A tyrosine, the middle one of three spaced a turn apart along a helix, marks this site on the Maintenance of Photosystem II under High light 2 C-terminal domain-containing protein from Lotharella. The binder is a nanobody. Every structure and binding effect described here is computed, and none is measured.

Target sequence: MAEHYVVQAVGKLLEISEEMESENLSTATETLFKPGPNGWVTPLVQTLSEMSTTAEQRQSCAALEKSLFQMCNAAESKNIEGMRTAYSSIYSSLYNWAAKTELEGTVHKMLI

Starting nanobody: EVQLVESGGGLVEAGGSLRLSCVASGLTSSILSMAWFRQVPGQEREFVSHIFLDVPSTYYADSVKGRFTISRDNAKNAMYLQMNELKPDDTAVYYCAAARFLYRGITRPERYAFWGQGTQVTVSS

The predicted pose of the binder on its target:
């Protein structure tokens, strides 16, 4: 169900922002990759791809996947500026996927 | 690394309008969102409005909703606040602010990494 994964992703982004703000790069990397084979990134991308019903959602999901890949690479190379750039793209892609769905309001409320 | 400069403040009679501008320079690609806050001497900064730069999402304080409109022009690295139906209670120094990341509590000033110098808005009766 897309709601679970979208809410989880926004929560992870909120956690990552606090870790990057405090310069906790290893902790931010752990939040992004979370131990075990079932981290949050792969099931998010797969679920949103399967649930995309519009061209705009498919484009947003593709952009999200690219941005998450860039984030993971930046984190592994300890490239903090690369992580900051990818972060903005991840949020924009996720928001645009949820736009004009019932999930848009959910994402909106999580930031208040 | 990011500089914000406000303009457009001034003296206006109650019921009037002003348009505030905020121009960003420097490493502006690091900015996710921008906001307007206002402050009366002796009080904490009060949230006015917030806008994301790359998605169509805006927020307003209840006290200004319907009277104020936030907008942006990414080509000019600028954010605007159109203030209509101004009241004496709107008198304050207005600050432009910017954030790099998502934060819970976007109405909190401590969530914003970059700030302008402020522009005075005075509404007379």
């Amino acid at each position: 169900m897309a709601e679970h994964y979208v809410v989880q992703a926004v929560g992870k982004l909120l956690e990552i922002s606090e870790e990057m703000e405090s310069e906790n790069l290893s902790t931010a990397t752990e939040t992004l990759f979370k131990p075990g084979p079932n981290g949050w990134v792969t099931p998010l991308v797969q679920t949103l791809s399967e649930m995309s019903t519009t061209a705009e959602q498919r484009q947003s999901c593709a952009a999200l996947e690219k941005s998450l890949f860039q984030m993971c690479n930046a984190a592994e190379s300890k490239n903090i500026e690369g992580m900051r750039t990818a972060y903005s793209s991840i949020y924009s892609s996720l928001y645009n996927w949820a736009a004009k769905t019932e999930l848009e309001g959910t994402v909106h409320k999580m930031l208040i | 690394e990011v500089q914000l400069v406000e303009s457009g403040g001034g003296l206006v009679e109650a019921g009037g309008s002003l348009r505030l501008s905020c121009v960003a320079s420097g490493l502006t690609s690091s900015i996710l969102s921008m906001a307007w806050f206002r402050q009366v001497p002796g009080q904490e900064r009060e949230f006015v409005s917030h806008i994301f730069l790359d998605v169509p999402s805006t927020y307003y304080a209840d006290s200004v909703k319907g009277r104020f409109t936030i907008s942006r022009d990414n080509a000019k690295n600028a954010m605007y606040l159109q203030m209509n139906e101004l009241k004496p209670d709107d008198t304050a120094v207005y600050y432009c602010a910017a954030a790099r990341f998502l934060y819970r509590g976007i109405t909190r000033p401590e969530r914003y990494a970059f700030w302008g110098q402020g522009t005075q808005v005075t509404v007379s009766s």

Numbering runs sequentially along each chain. The nanobody's CDR2 lies against target Tyr91 and Tyr95, while CDR3 reaches across Tyr87 to the helix bearing Ser17 and Glu21, and to the chain's end at Ile112. Each round makes substitutions in the incumbent, the best nanobody so far.

Q: Binder Tyr103 packs against and hydrogen-bonds to target Glu21, while Arg104 touches target Leu14 and bonds to the Met110 backbone. What happens to binding in the Y103K/R104G variant?

A: It likely goes down sharply, and the starting design stays. No reliable pose emerges. Glycine removes the arginine's reach and may loosen CDR3, but the two effects cannot be separated.

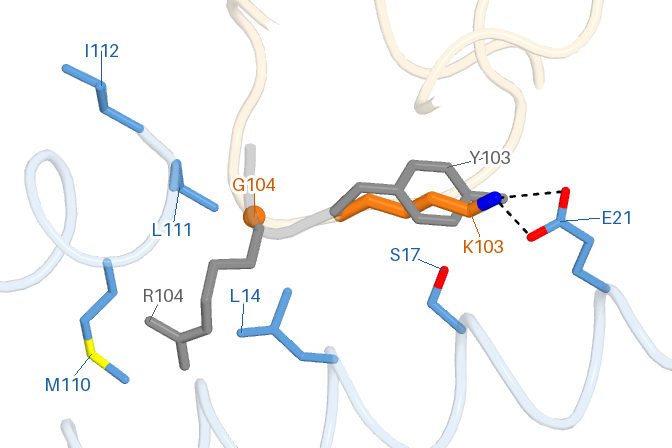
Y103K/R104G near target Leu14, Glu21 and Met110, with old side chains gray, new ones orange and target residues blue. These views use one predicted model apiece and draw its polar contacts as dashes; the discussion ignores those that don't recur across predictions.

Q: In CDR3, Phe101 rests against target Ser17, Met20, Arg84 and Tyr87, and Leu102 against target Leu13, Tyr87, Tyr91 and Leu111. Does the binder bind better with F101Y/L102I?

A: Yes, it is predicted better and becomes the incumbent. Tyr101 keeps the ring's packing and hydrogen-bonds to target Arg84. Ile102 adds target Leu14, and binder Arg111 gains a salt bridge to target Glu18. The new hydroxyl plausibly helps, though it is not tested alone.

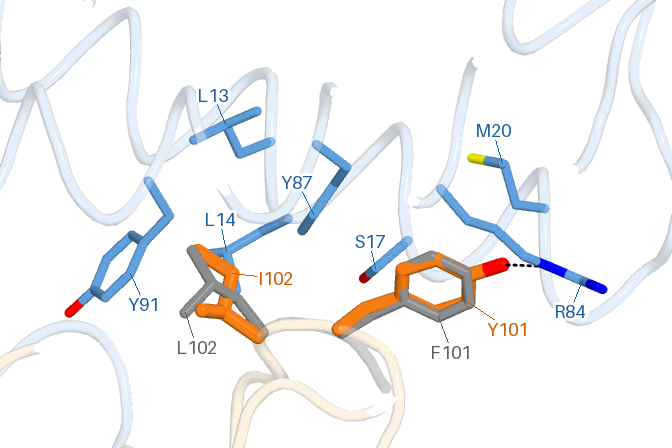
F101Y/L102I among target Leu13, Leu14, Arg84 and Tyr87.

Q: In CDR2, Tyr59 touches target His108 and Ile112 and bonds to the His108 backbone. Binder Tyr103 meets target Ser17 and bonds to Glu21. How does Y59H/Y103F alter recognition?

A: Predicted recognition worsens, so the incumbent holds. His59 keeps the packing without the bond, and Phe103 only grazes target Leu14 and Leu111. Losing both hydroxyl groups is the likely cost.

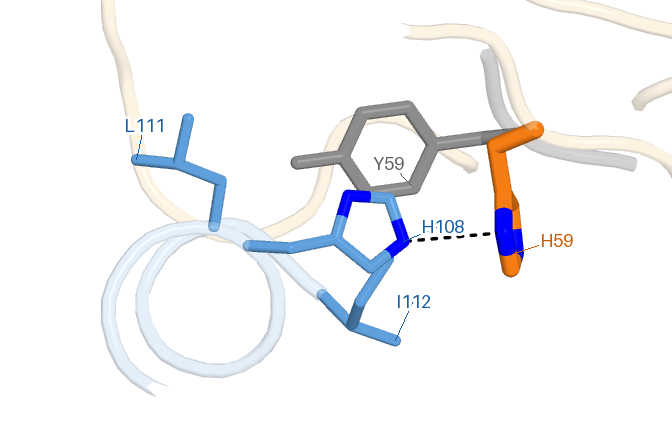
Y59H beside target His108, Leu111 and Ile112.

Q: Binder Val55 sits against target Ser92 and Tyr95, and binder Arg111 pairs with target Glu18. Is V55L/R111N predicted to be the better binder?

A: No, it is predicted far worse and is dropped. Leu55 adds target Tyr91, but Asn111 makes no lasting contact, and binder Tyr59 loses its bond to target His108. The missing salt bridge may matter, or the larger leucine may displace CDR2.

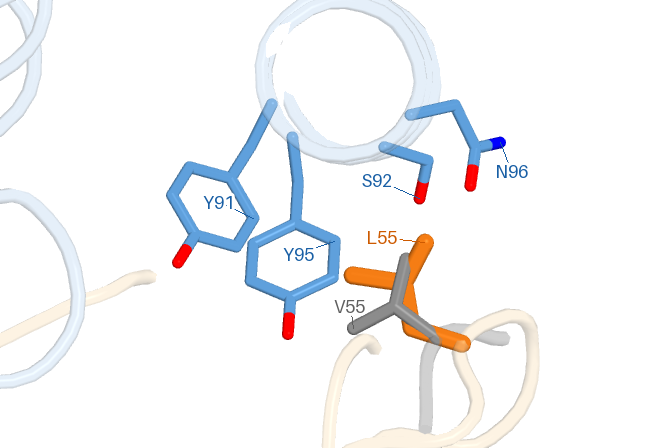
V55L against target Tyr91, Ser92 and Tyr95.

Q: Binder Val55 touches target Ser92 and Tyr95, while Tyr101 and Tyr103 bond to target Arg84 and Glu21 respectively. True or false: V55Y/Y101H/Y103D would boost affinity.

A: False; predicted affinity falls steeply, and the incumbent remains. The variant has no dependable placement. Aspartate would bring negative charge near target Glu21, one possible cause among three changes.

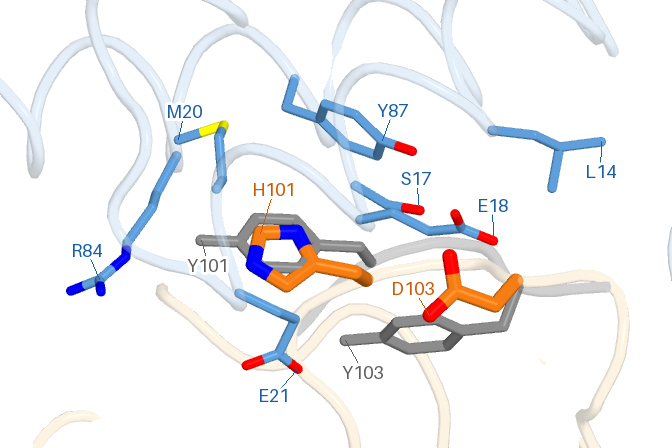
Y101H/Y103D laid onto the earlier design's pose, near target Glu21, Arg84 and Tyr87.

Q: Binder Arg100 lies against target Arg84 despite their like charges, and Arg104 now just brushes target Leu14 and the chain's end. How would you characterise the impact of R100K/R104E on the bound state?

A: The modelled bound state is greatly destabilised, and neither substitution is kept. The pose is uncertain. Lysine preserves the charge, whereas glutamate reverses it near target Glu18, so repulsion there is a reasonable guess.

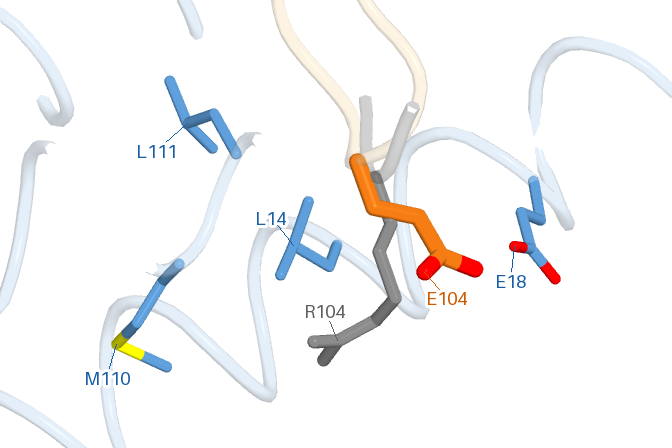
R104E laid onto the earlier design's pose, near target Leu14, Glu18 and Met110.

Q: Binder Pro56 rests on target Tyr95, Tyr59 bonds to the target His108 backbone, and Tyr101 lies between target Met20, Arg84 and Tyr87. What happens to binding with P56L/Y59F/Y101N?

A: It likely drops a long way, leaving the incumbent in place. No convincing complex forms in the model. Proline's rigidity, a hydroxyl and an aromatic ring all go together, and any could contribute.

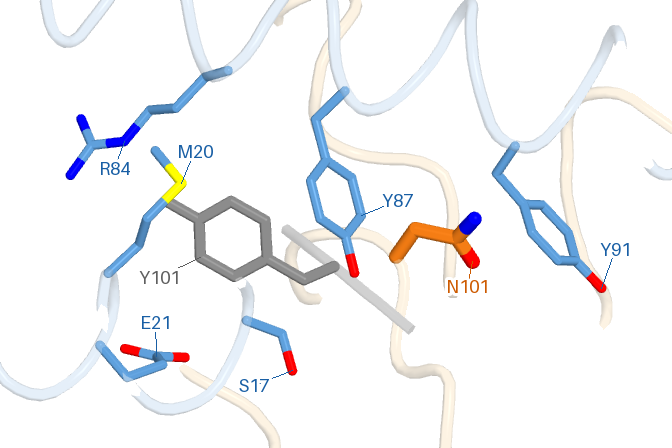
Y101N laid onto the earlier design's pose, near target Met20, Arg84 and Tyr87.

Q: The hydroxyls of binder Tyr101 and Tyr103 reach target Arg84 and Glu21. Does the binder bind better with Y101F/Y103P?

A: No, it is predicted much worse and is discarded, with no trustworthy pose. The starting design docks with Phe101, so suspicion leans toward proline, which cannot bond to Glu21 and may distort CDR3.

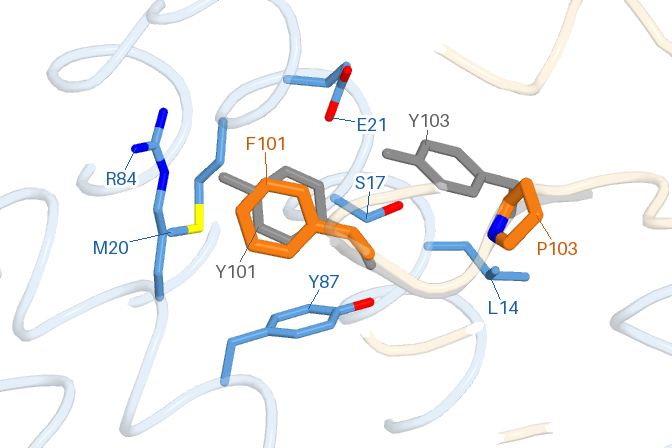
Y101F/Y103P near target Ser17, Glu21 and Arg84.

Q: Besides bonding to target Arg84 and Glu21, binder Tyr101 and Tyr103 both pack against target Ser17. How does Y101W/Y103M alter recognition?

A: Recognition is expected to worsen, and the incumbent stands. Trp101 retains the packing but bonds to Glu21 instead of Arg84. Met103 hardly meets the target, and the salt bridge to target Glu18 disappears. A larger ring seems to fit without making up for the lost polar contacts.

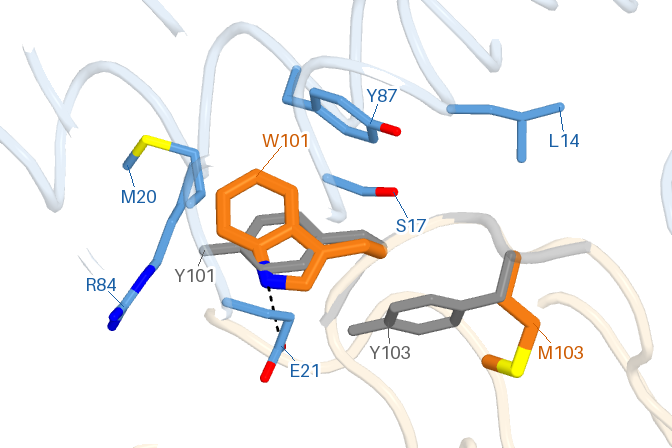
Y101W/Y103M among target Met20, Glu21, Arg84 and Tyr87.

Q: In CDR2, Asp54 skims target Ser88 and Ser92, while Ala99 in CDR3 has no steady contact. Is D54N/A99N predicted to be the better binder?

A: Yes, predicted better, and it takes over as incumbent. Asn54 hydrogen-bonds to the side chain and backbone of target Ser88 and packs against Ser92. Unlike aspartate, its amide can donate to a backbone carbonyl, which probably helps. Asn99 stays off the target, though an indirect effect is possible.

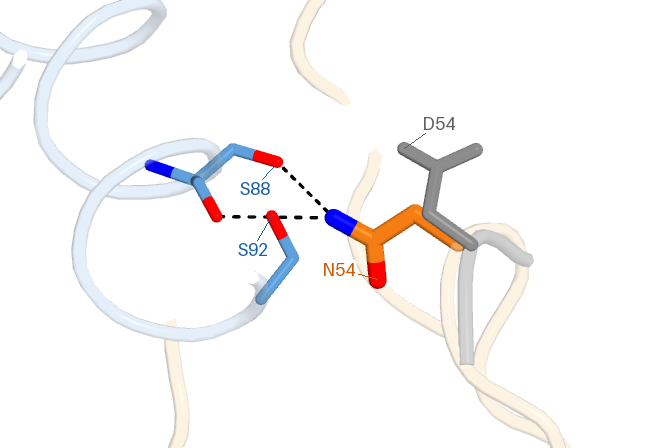
D54N beside target Ser88 and Ser92.

Q: In CDR1, Leu32 touches target Ser88, while Gly105 in CDR3 makes backbone bonds with target Leu111 and Ile112. True or false: L32F/G105R would boost affinity.

A: False; computed affinity goes down, and the incumbent is kept. Phe32 adds target Tyr91, but binder Asn54 loses its bond to the Ser88 backbone and its Ser92 packing. Arg105 bonds only to target Leu111. Extra bulk may crowd both places.

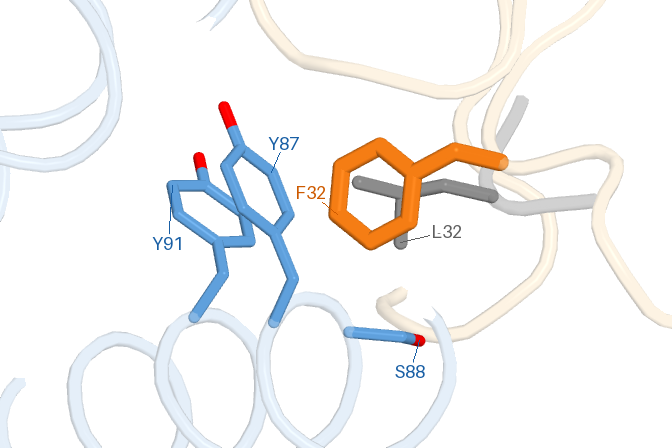
L32F near target Tyr87, Ser88 and Tyr91.

Q: Binder Tyr101 spans target Met20, Arg84 and Tyr87, and Tyr103 bonds to target Glu21. How would you characterise the impact of Y101L/Y103L on the bound state?

A: It is predicted to be strongly destabilised, and the variant is set aside without a credible pose. Leucines offer neither flat rings nor hydrogen-bonding side chains, probably a poor match for this partly charged patch.

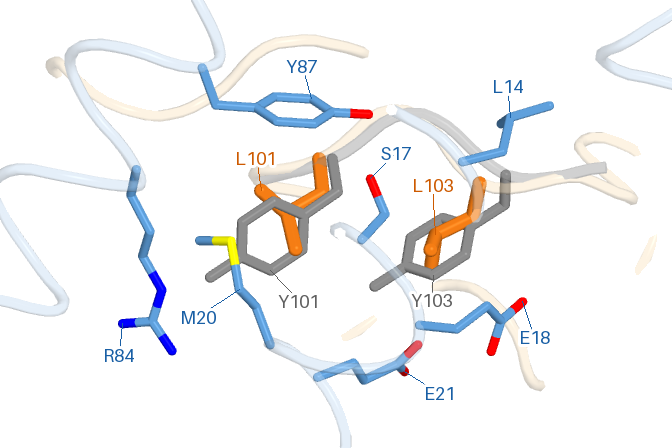
Y101L/Y103L near target Met20, Glu21, Arg84 and Tyr87.

Q: Binder Leu32 meets target Ser88, Tyr101 bonds to target Arg84, and Gly105 pairs with the target's terminal backbone. What happens to binding with L32F/Y101I/G105M?

A: It likely falls greatly, so the incumbent continues. The model finds no secure placement. Round 11 still docks with Phe32 and a large residue at 105, which suggests that losing the ring at 101 adds to the damage.

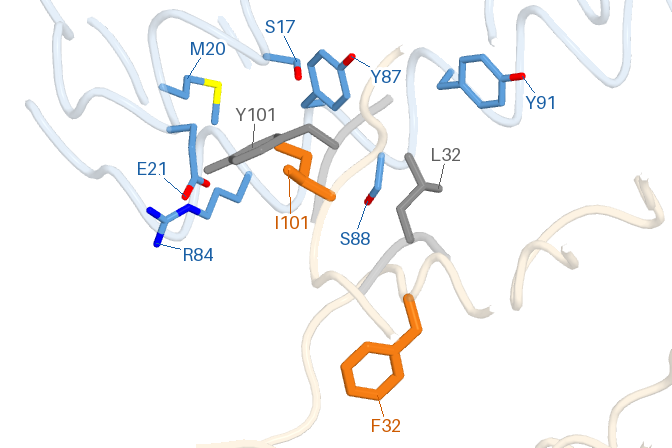
L32F/Y101I near target Arg84, Tyr87, Ser88 and Tyr91.

Q: Binder Phe52 packs against target Tyr91 and Leu111, Ile102 sits among those residues and target Leu13, Leu14 and Tyr87, and Tyr103 bonds to target Glu21. Does the binder bind better with F52Y/I102L/Y103K?

A: Yes, it is predicted better and replaces the incumbent. Lys103 forms a salt bridge with Glu21, Tyr52 keeps Tyr91, and the restored Leu102 holds target Leu13, Tyr91 and Leu111. Binder Tyr59's bond and binder Arg111's salt bridge lapse, so neither appears essential. The new charge pair may supply the gain, and it shifts suspicion for round 1 toward R104G.

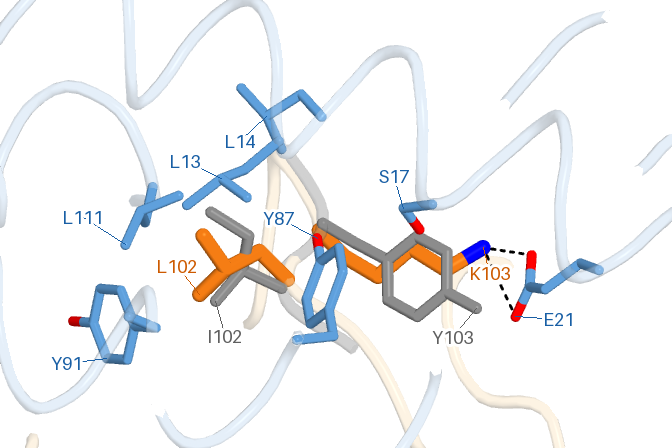
I102L/Y103K among target Leu13, Glu21, Tyr91 and Leu111.

Q: Binder Ser30 and Arg100 both touch target Arg84, and Asn54 bonds to target Ser88. How does S30M/N54V/R100Y alter recognition?

A: Modelled recognition worsens greatly, and nothing is carried forward. Met30 adds target Glu81, but Val54 retains only target Ser92, and Tyr100 scarcely reaches the target. The lost Ser88 bonds and looser packing at 100 may outweigh any relief from charge repulsion.

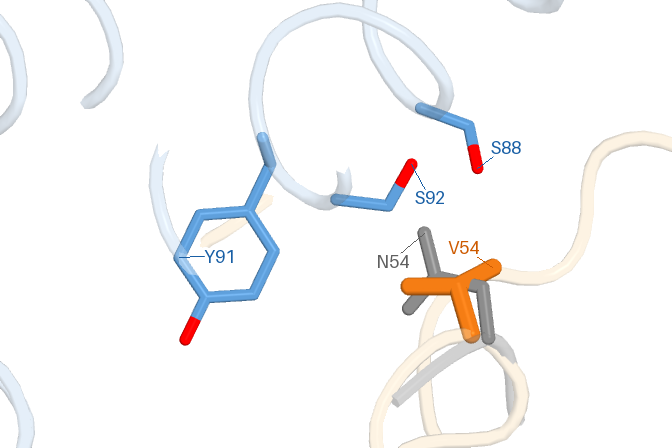
N54V beside target Ser88, Tyr91 and Ser92.

Q: Binder Tyr101 bonds to target Arg84 and touches Glu21, with which Lys103 forms a salt bridge. Is Y101F/K103Y predicted to be the better binder?

A: No, predicted far worse, and the incumbent stays. Phe101 keeps most packing but loses the Arg84 bond, and Tyr103 trades the salt bridge for a hydrogen bond. Binder Asn54 also loses part of its grip on target Ser88 and Ser92. This reversal supports Tyr101 and Lys103 as a pair without dividing the credit.

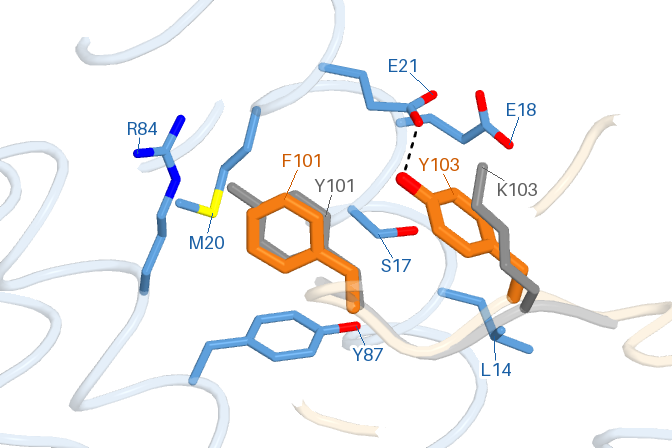
Y101F/K103Y near target Ser17, Glu21 and Arg84.

The best design overall comes from round 14 and carries F52Y/D54N/A99N/F101Y/Y103K relative to the start. It is predicted to bind far better than the starting nanobody, with a confidently modelled interface.

Final nanobody: EVQLVESGGGLVEAGGSLRLSCVASGLTSSILSMAWFRQVPGQEREFVSHIYLNVPSTYYADSVKGRFTISRDNAKNAMYLQMNELKPDDTAVYYCAANRYLKRGITRPERYAFWGQGTQVTVSS

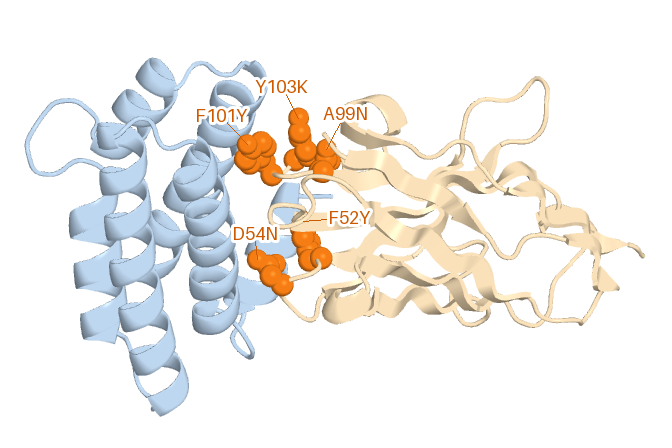
The whole final complex, with the target pale blue, the binder pale orange and side chains that differ from the start as orange spheres.

The predictions favor a binder whose CDR3 combines packing with well-placed polar groups. Position 101 suits an aromatic ring, preferably tyrosine, lying against target Met20 and Tyr87 and bonding to Arg84. Position 102 takes leucine or isoleucine against target Leu13, Tyr91 and Leu111. Lysine at 103 complements target Glu21, arginine at 104 reaches target Leu14 and Met110, and Gly105 and Ile106 pair with the target's terminal backbone.

In CDR2, the predictions favor an aromatic residue at 52 against target Tyr91, asparagine at 54 for target Ser88, compact Val55 and Pro56 against target Tyr95, and Tyr59 beside target His108.

They disfavor losing the six-membered ring at 101, nonpolar or acidic residues at 103, replacing Arg104, and added bulk at 32, 55 or 105. Each of these warnings rests on substitutions made in combination, so the part played by any single position remains an inference.